An arginine on a helix, close to a loop with two consecutive glycines, marks the site on this target, a Tex-like protein N-terminal domain-containing protein from Streptomyces. The binder is an antibody Fv.

Target: MTTSIEGRIAEELGVRERQVKAAVDLLDGGSTVPFIARYRKEATEMLDDAQLRTLEERLRYLRELEDRRTAAGPEGPTRVRTTPVAQPAQPVREGESGKP

Starting design: VH: EVQLQESGPSLVKPSQTLSLTCSVTGDSVTGDPWSWIRKFPGNKLEYMGYISPDGGTLYHPSLKSRISITRDTSKNQYYLQLNSVTTEDTATYYCASNQKPVWGAGTTVTVSS VL: DIVLTQSPATLSVTPGDSVSLSCRASQSIDDRLHWYQQKSHESPRLLIKYASQLESGIPSRFSGSGSGTDFTLSINSVETEDFGMYFCQQRYQKLRTFGGGTKLEIK

This is the structural model for those sequences.
């Protein structure tokens, strides 16, 4: 991604990236949204409960998306013709390999 | 200034329960997630788990059946209990803040018959 | 779980040498990688936070770089007080994990 997960969340919430990073560090450390909103407002430069809930949801979603993307092994973009164990032996017309 | 100090026995027999105390000064035991970490004789570190400000816990999966982390807010202390220890639990045990770069000095526990 | 692989396991150097220590994560952890130093009979000391930010009070000869999966701790002109163990720790997940460590020792 050209934008980090924290940067993306900051843009979506309309806050500064450092506020998101501070909140992420607290969440990743085991603090809950109600605790952060009540007792760590200075650390997040005043993120409120609603912002923190959205941040937590978006963080989980974007991390899951990134984890799935990196877990997909590369097949090799040149999976070409020949064989697979699956070479459809091309006698008939098939959809083009590699077509989107 | 936040300070952490471990206390407890230095020798525990196999099959017994290891119990350690961390005394917290300069911060509240409910003010941070607080963790236990151990270092084995080979310089390997293992994060054992934490207790969060709301009292919830998270444990390393390999320890989940034997570990308990609790606290006493009136004494400003939190505790490690590790059941059914073996010689493989011989290590230096640290309490630490999960957020701040603060660690106790460590206490070495030997599990031996 | 996120596995951190540190290399080399041991690095033997003479004071004055410059060195680099590697930490590789089994998945992307953004910049959520901290570096600790632990000398004999001491507790770990934080050197670098968030991959590249020097902790207050740590000499400027220490620096960190990297993001994603590959991270490096660099020590420019090793001093005698720098010998000891170095650990990386990921903070991307609530269940923290540490690398296996690099021992920096005098040649």
């Amino acid at each position: 991604m050209t934008t980090s997960i924290e940067g993306r969340i900051a843009e979506e919430l309309g806050v500064r990236e450092r506020q998101v990073k501070a909140a992420v560090d607290l969440l990743d450390g085991g603090s809950t949204v109600p605790f952060i909103a009540r007792y760590r407002k200075e650390a997040t430069e005043m993120l409120d409960d609603a912002q923190l809930r959205t941040l937590e949801e978006r963080l989980r979603y974007l991390r899951e998306l990134e984890d799935r993307r990196t877990a997909a092994g590369p097949e090799g973009p040149t999976r070409v013709r020949t064989t697979p164990v699956a070479q459809p032996a091309q006698p008939v017309r098939e959809g083009e390999s590699g077509k989107p | 200034e936040v300070q952490l100090q471990e206390s407890g026995p230095s020798l525990v027999k196999p099959s017994q329960t290891l119990s350690l105390t961390c005394s917290v000064t300069g911060d509240s035991v409910t003010g941070d997630p607080w963790s236990w970490i151990r270092k084995f004789p080979g310089n390997k570190l293992e994060y054992m788990g934490y207790i969060s400000p709301d009292g919830g816990t998270l444990y390393h999966p390999s320890l989940k059946s034997r570990i308990s982390i609790t606290r006493d807010t009136s004494k400003n202390q939190y505790y490690l209990q590790l059941n059914s220890v073996t010689t493989e639990d011989t290590a230096t045990y640290y309490c630490a803040s999960n957020q701040k770069p603060v660690w106790g000095a460590g206490t070495t526990v030997t599990v031996s018959s | 779980d996120i596995v951190l692989t540190q290399s080399p396991a041991t690095l033997s150097v003479t004071p004055g040498d410059s060195v680099s220590l590697s930490c590789r994560a089994s998945q992307s952890i953004d910049d959520r990688l901290h570096w600790y130093q632990q000398k004999s009979h001491e507790s770990p000391r934080l050197l670098i936070k968030y991959a590249s930010q020097l902790e207050s009070g740590i000499p400027s000869r220490f620096s960190g770089s990297g993001s994603g999966t590959d991270f490096t701790l660099s020590i420019n002109s090793v001093e005698t007080e720098d010998f000891g163990m170095y650990f990386c720790q990921q903070r991307y997940q609530k269940l923290r994990t540490f690398g296996g460590g690099t021992k920096l020792e005098i040649k």

The prefixes H: and L: denote the binder's heavy and light chains, target residues have none, and numbering is sequential along each chain. All structures, and whether each change helps or hurts binding, are computed predictions untested by experiment. Each mutant is compared with the parent sequence, the best design up to that point.

## Mutant 1

H:P33R/L:R96K replaces a proline resting on G29 and G30 and an arginine hydrogen-bonded to the D28 backbone. The pair is predicted to destabilize the complex greatly. No reliable pose emerges; arginine may be too bulky against the glycine loop.

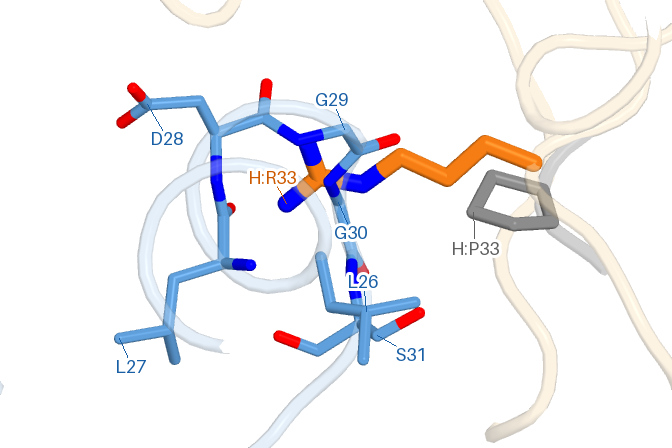
H:P33R overlaid on the parent pose near target L26 to S31, with the old side chain gray, the new one orange and target residues blue. These views use one predicted model apiece and draw its polar contacts as dashes; the text follows the consensus of the predictions, so the two can differ.

## Mutant 2

In H:D54Y/H:N98D, the original aspartate grazes T32 and the asparagine hydrogen-bonds to the G29 backbone. The mutations are expected to hurt severely. The binder cannot be placed with confidence, possibly because H:D98 lacks asparagine's side-chain hydrogen-bond donor.

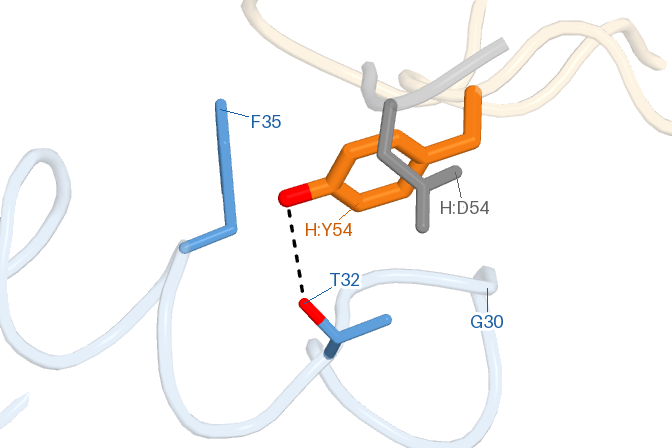
H:D54Y with target G30, T32 and F35.

## Mutant 3

H:Y50H/L:Y92R exchanges two tyrosines, the first lying against G30, the second against R63, which its backbone also hydrogen-bonds. Strong destabilization is predicted. The new contacts are uncertain, but an arginine facing R63 would plausibly be repelled.

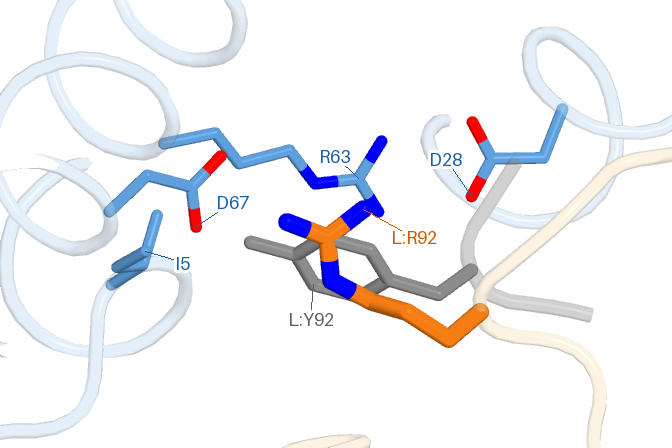
L:Y92R with target I5, D28, R63 and D67.

## Mutant 4

H:Y50H/L:R91W alters the tyrosine on G30 and an arginine that skims D25 and D28. This is expected to hurt. Histidine still meets G30 and tryptophan covers both aspartates, but the binder shifts and L:R96 loses its bond to D28. Removing a positive charge beside two acids may be the cost.

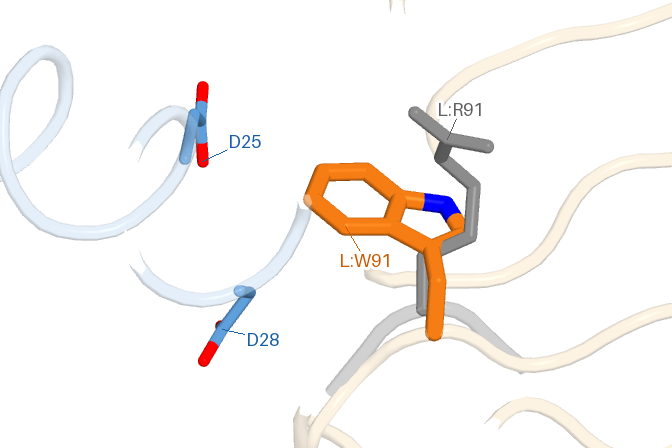
L:R91W with target D25 and D28, the parent overlaid on the new pose.

## Mutant 5

H:D54E/L:S28G changes residues in marginal contact with T32 and E66, respectively. It is predicted to stabilize the complex and becomes the parent sequence. In an adjusted pose, H:E54 packs against and hydrogen-bonds to T32, while L:G28 brushes D67 and T70. Glutamate's extra methylene probably supplies the reach, although the glycine may also contribute.

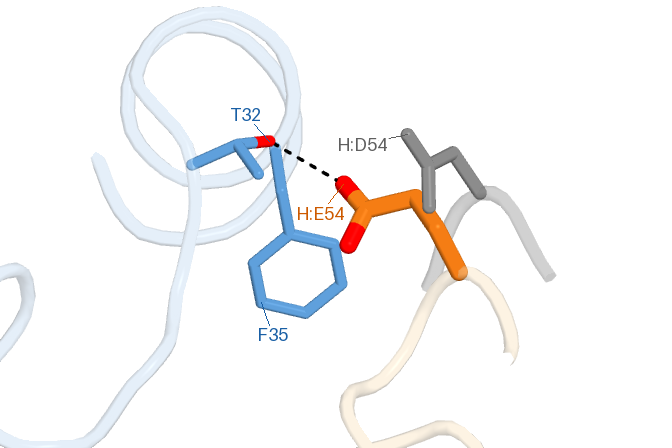
H:D54E with target T32 and F35.

## Mutant 6

H:Q99E/L:D30E replaces a glutamine that hydrogen-bonds to D25 and leans on L26, and an aspartate just reaching I5. The pair is expected to hurt badly. H:E99 trades the D25 bonds for an S31 hydrogen bond and an R40 salt bridge, while L:E30 meets I5 but approaches E6. Repulsion from E6, already near L:D31, may contribute, though the contacts hardly explain so large a loss.

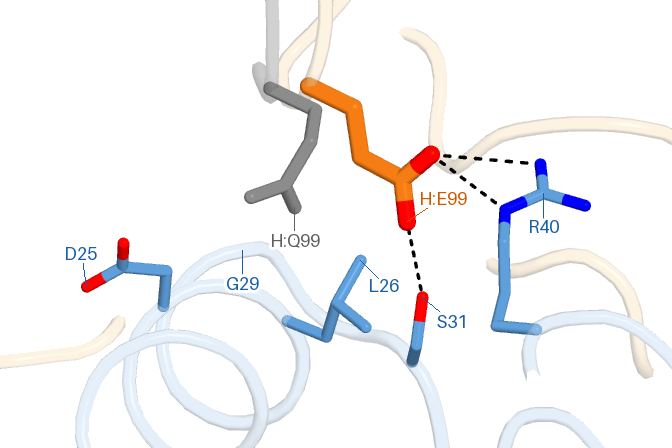
H:Q99E with target D25, L26, S31 and R40.

## Mutant 7

Before L:D30E/L:D31N/L:Q53E/L:Y92W, L:D30 grazes I5, L:D31 pairs with K21 but lies near E6, L:Q53 has no lasting contact, and L:Y92 engages R63 and D67. The set is predicted to stabilize the complex, and all four mutations are kept.

L:W92 retains the hydrogen bonds to R63 and D67 and spreads across I5, R63 and E66. L:E30 lies along S4 and I5, bonding to the I5 backbone. L:N31 lets go of the target, and L:E53 takes over the K21 salt bridge. Broader packing and less negative charge beside E6 are likely benefits, but their shares cannot be separated.

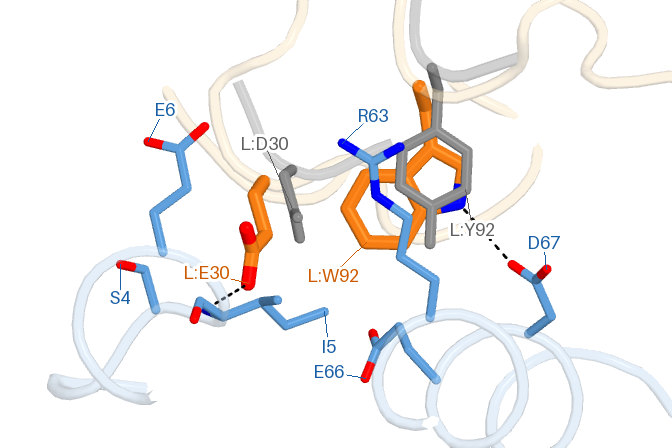
L:Y92W/L:D30E with target S4, I5, E6, R63, E66 and D67.

## Mutant 8

H:E54D/L:W92Y reverts the glutamate on T32 and F35 and the tryptophan spanning I5, R63 and E66. The reversions are expected to hurt. H:D54 scarcely reaches T32, tyrosine gives up I5 and E66, and L:E30 leaves S4 and I5 for R63. Both smaller side chains appear to cover the site less well.

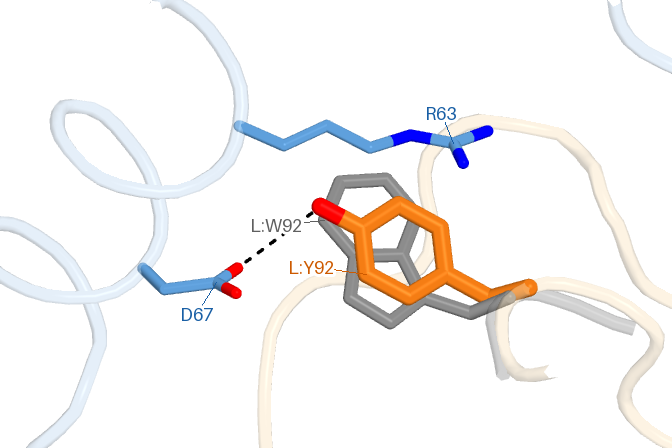
L:W92Y with target R63 and D67, the parent overlaid on the new pose.

## Mutant 9

H:G31S/L:W92Y changes the same tryptophan and a glycine whose backbone hydrogen-bonds to R40. The prediction is a less stable complex. Serine preserves the R40 bond, whereas L:Y92 and L:E30 again lose I5. The repeated pattern suggests that tryptophan organizes this patch, although neither mutant isolates it.

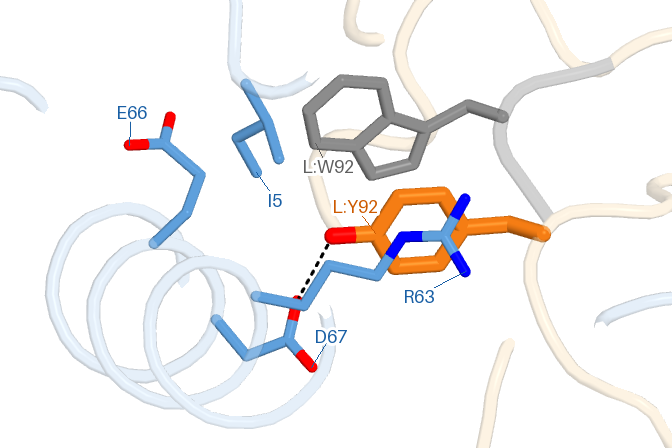
L:W92Y with target I5, R63, E66 and D67.

## Mutant 10

H:G31D/H:Y50N replaces the glycine bonded to R40 and the tyrosine on G30. It is predicted to destabilize the complex strongly. H:D31 adds an R40 salt bridge, but H:N50 only grazes G29, H:P33 leaves G30, and H:N98 loses its G29 bond. A loosened hold on the loop probably outweighs the new charge pair.

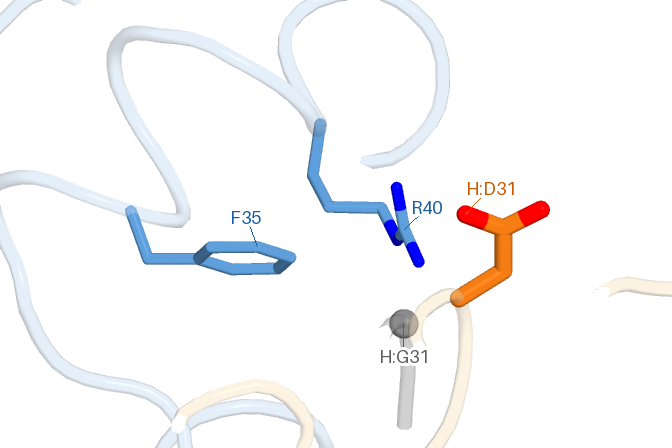
H:G31D with target F35 and R40.

## Mutant 11

H:Y50F/L:Y50S alters the heavy-chain ring on G30 and a light-chain ring that covers K21 and D25 and hydrogen-bonds to the latter. The pair is expected to help and is carried forward. Phenylalanine keeps the G30 contact, suggesting that the hydroxyl is dispensable. L:S50 hydrogen-bonds to K21, and a small polar residue may suit this charged surface better than a ring.

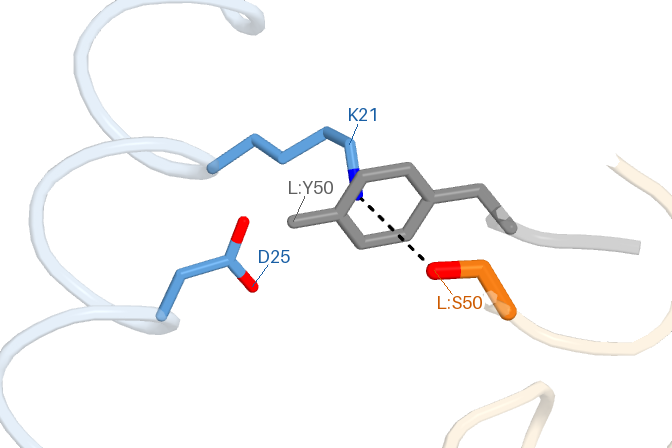
L:Y50S with target K21 and D25.

## Mutant 12

H:T57V/H:N98E/L:G28A/L:R96K changes four residues whose hydrogen bonds involve backbone atoms: H:T57 with target G98 and K99, H:N98 with G29, L:G28 with T70, and L:R96 with D28. A large destabilization is predicted. The pose moves, and only the D28 bond survives. Losing the others is a plausible cause; glutamate, for instance, cannot replace an amide as a donor.

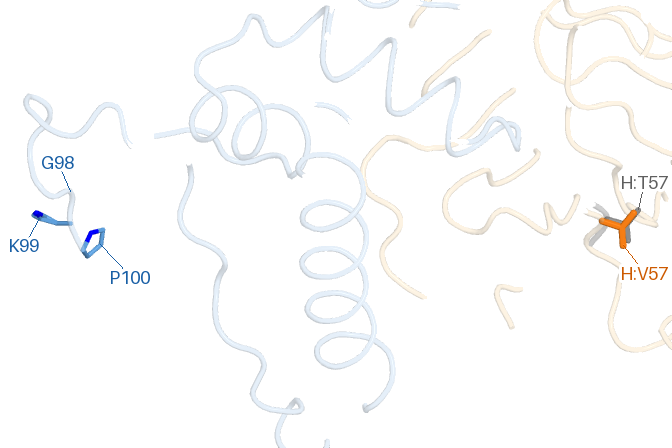
H:T57V with target G98, K99 and P100.

## Mutant 13

In H:G31L/H:D32E/L:R96M, the original glycine bonds to R40, the aspartate lightly contacts R40, and the arginine bonds to the D28 backbone. Predicted stability is essentially unchanged, and the parent sequence stays. Leucine keeps the backbone bond and reaches F35, H:E32 remains peripheral, and methionine forfeits the D28 bond. These effects may cancel, or each may be small.

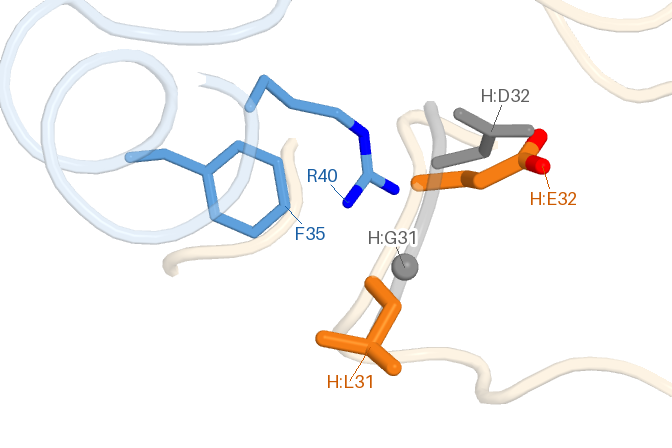
H:G31L/H:D32E with target F35 and R40.

## Mutant 14

H:D32E/H:F50Y/H:Q99E changes the aspartate at the edge of R40, the ring on G30, and the glutamine contacting L26 and the D25 backbone. Together they are expected to help, giving a new parent sequence. H:E32 and H:Y50 make the same contacts as their predecessors, while H:E99 keeps L26 and forms a salt bridge with R40. That pairing may outweigh the lost bonds to D25 and, through L:R96, to D28. The bridge also forms in mutant 6, so any benefit seems to depend on the surrounding sequence.

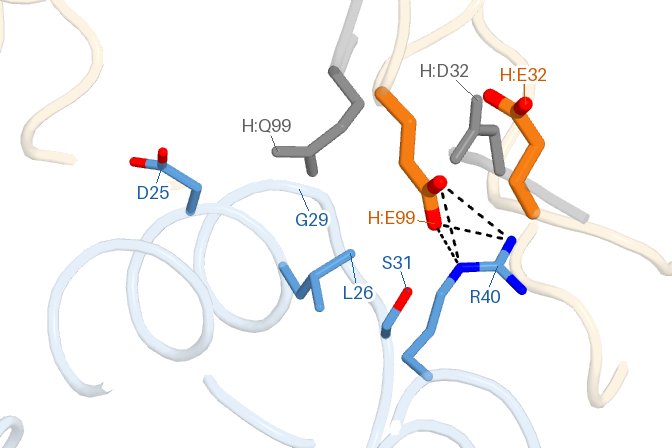
H:Q99E/H:D32E with target D25, L26, S31 and R40.

## Mutant 15

H:G56A/L:E30D replaces a glycine with no persistent contact and the glutamate holding S4 and I5. It is predicted to destabilize the complex. Alanine brushes target A86 to A89, L:D30 loses the I5 backbone bond and most of its packing, and K21 switches from L:S50 to L:E53. Aspartate is probably too short to hold the start of this helix.

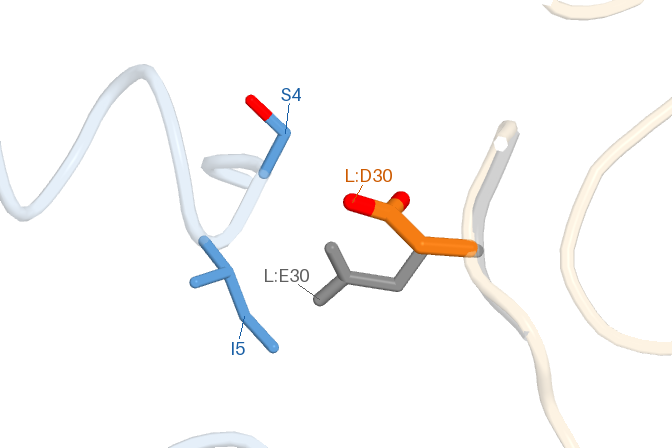
L:E30D with target S4 and I5, the parent overlaid on the new pose.

## Mutant 16

H:T30M/H:P33Y/L:G28T/L:E30Y alters, in order, a faint F35 contact, packing against G29 and G30, a backbone bond to T70, and the hold on S4 and I5. The combination is expected to hurt greatly. No dependable pose is available to explain why, though a large replacement for H:P33 may again crowd the loop.

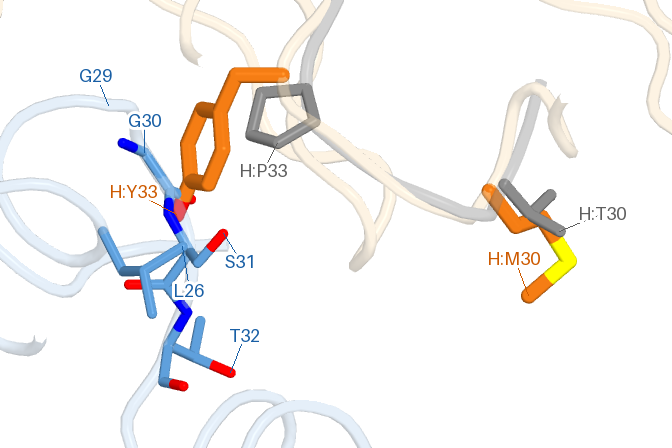
H:P33Y/H:T30M overlaid on the parent pose, with target L26 and G29 to T32.

## Final design and target preferences

Mutant 14 is the best design overall, with a confidently modelled interface and a complex predicted to be far more stable than the starting one.

Final design: VH: EVQLQESGPSLVKPSQTLSLTCSVTGDSVTGEPWSWIRKFPGNKLEYMGYISPEGGTLYHPSLKSRISITRDTSKNQYYLQLNSVTTEDTATYYCASNEKPVWGAGTTVTVSS VL: DIVLTQSPATLSVTPGDSVSLSCRASQGIENRLHWYQQKSHESPRLLIKSASELESGIPSRFSGSGSGTDFTLSINSVETEDFGMYFCQQRWQKLRTFGGGTKLEIK

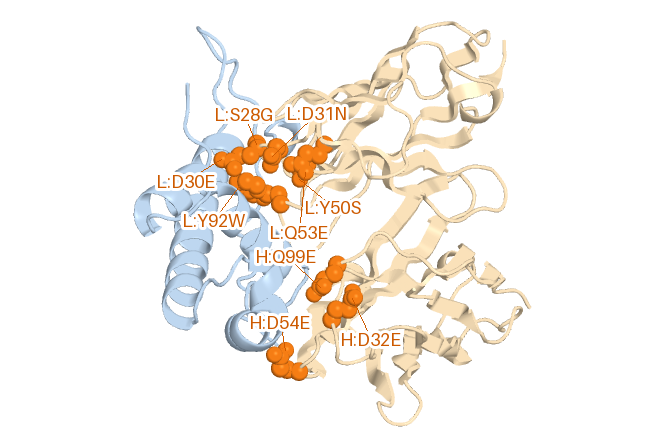
The final complex, with the target pale blue, the binder pale orange and side chains that differ from the start as orange spheres.

Because mutations always come in groups, preferences at single positions are inferences. On the heavy chain, the predictions favor a close fit around G29 and G30: compact H:P33, tyrosine or phenylalanine at H:50, and the amide of H:N98. Glutamate at H:54 reaches T32, and R40 is met by the H:31 backbone and, in a suitable background, by H:E99.

On the light chain, they favor tryptophan at L:92 across I5, R63 and E66, and glutamate at L:30 against S4 and I5, with a neutral neighbor at L:31. Glycine at L:28 suits T70 and serine at L:50 suits K21, while the unchanged L:R32 pairs with E6, D25 and D28.

The predictions disfavor bulk at H:33, acids at H:98, histidine or asparagine at H:50, arginine facing R63, and shortening the glutamates at H:54 and L:30. An added salt bridge to R40 is not expected to make up for lost contact with the glycine loop.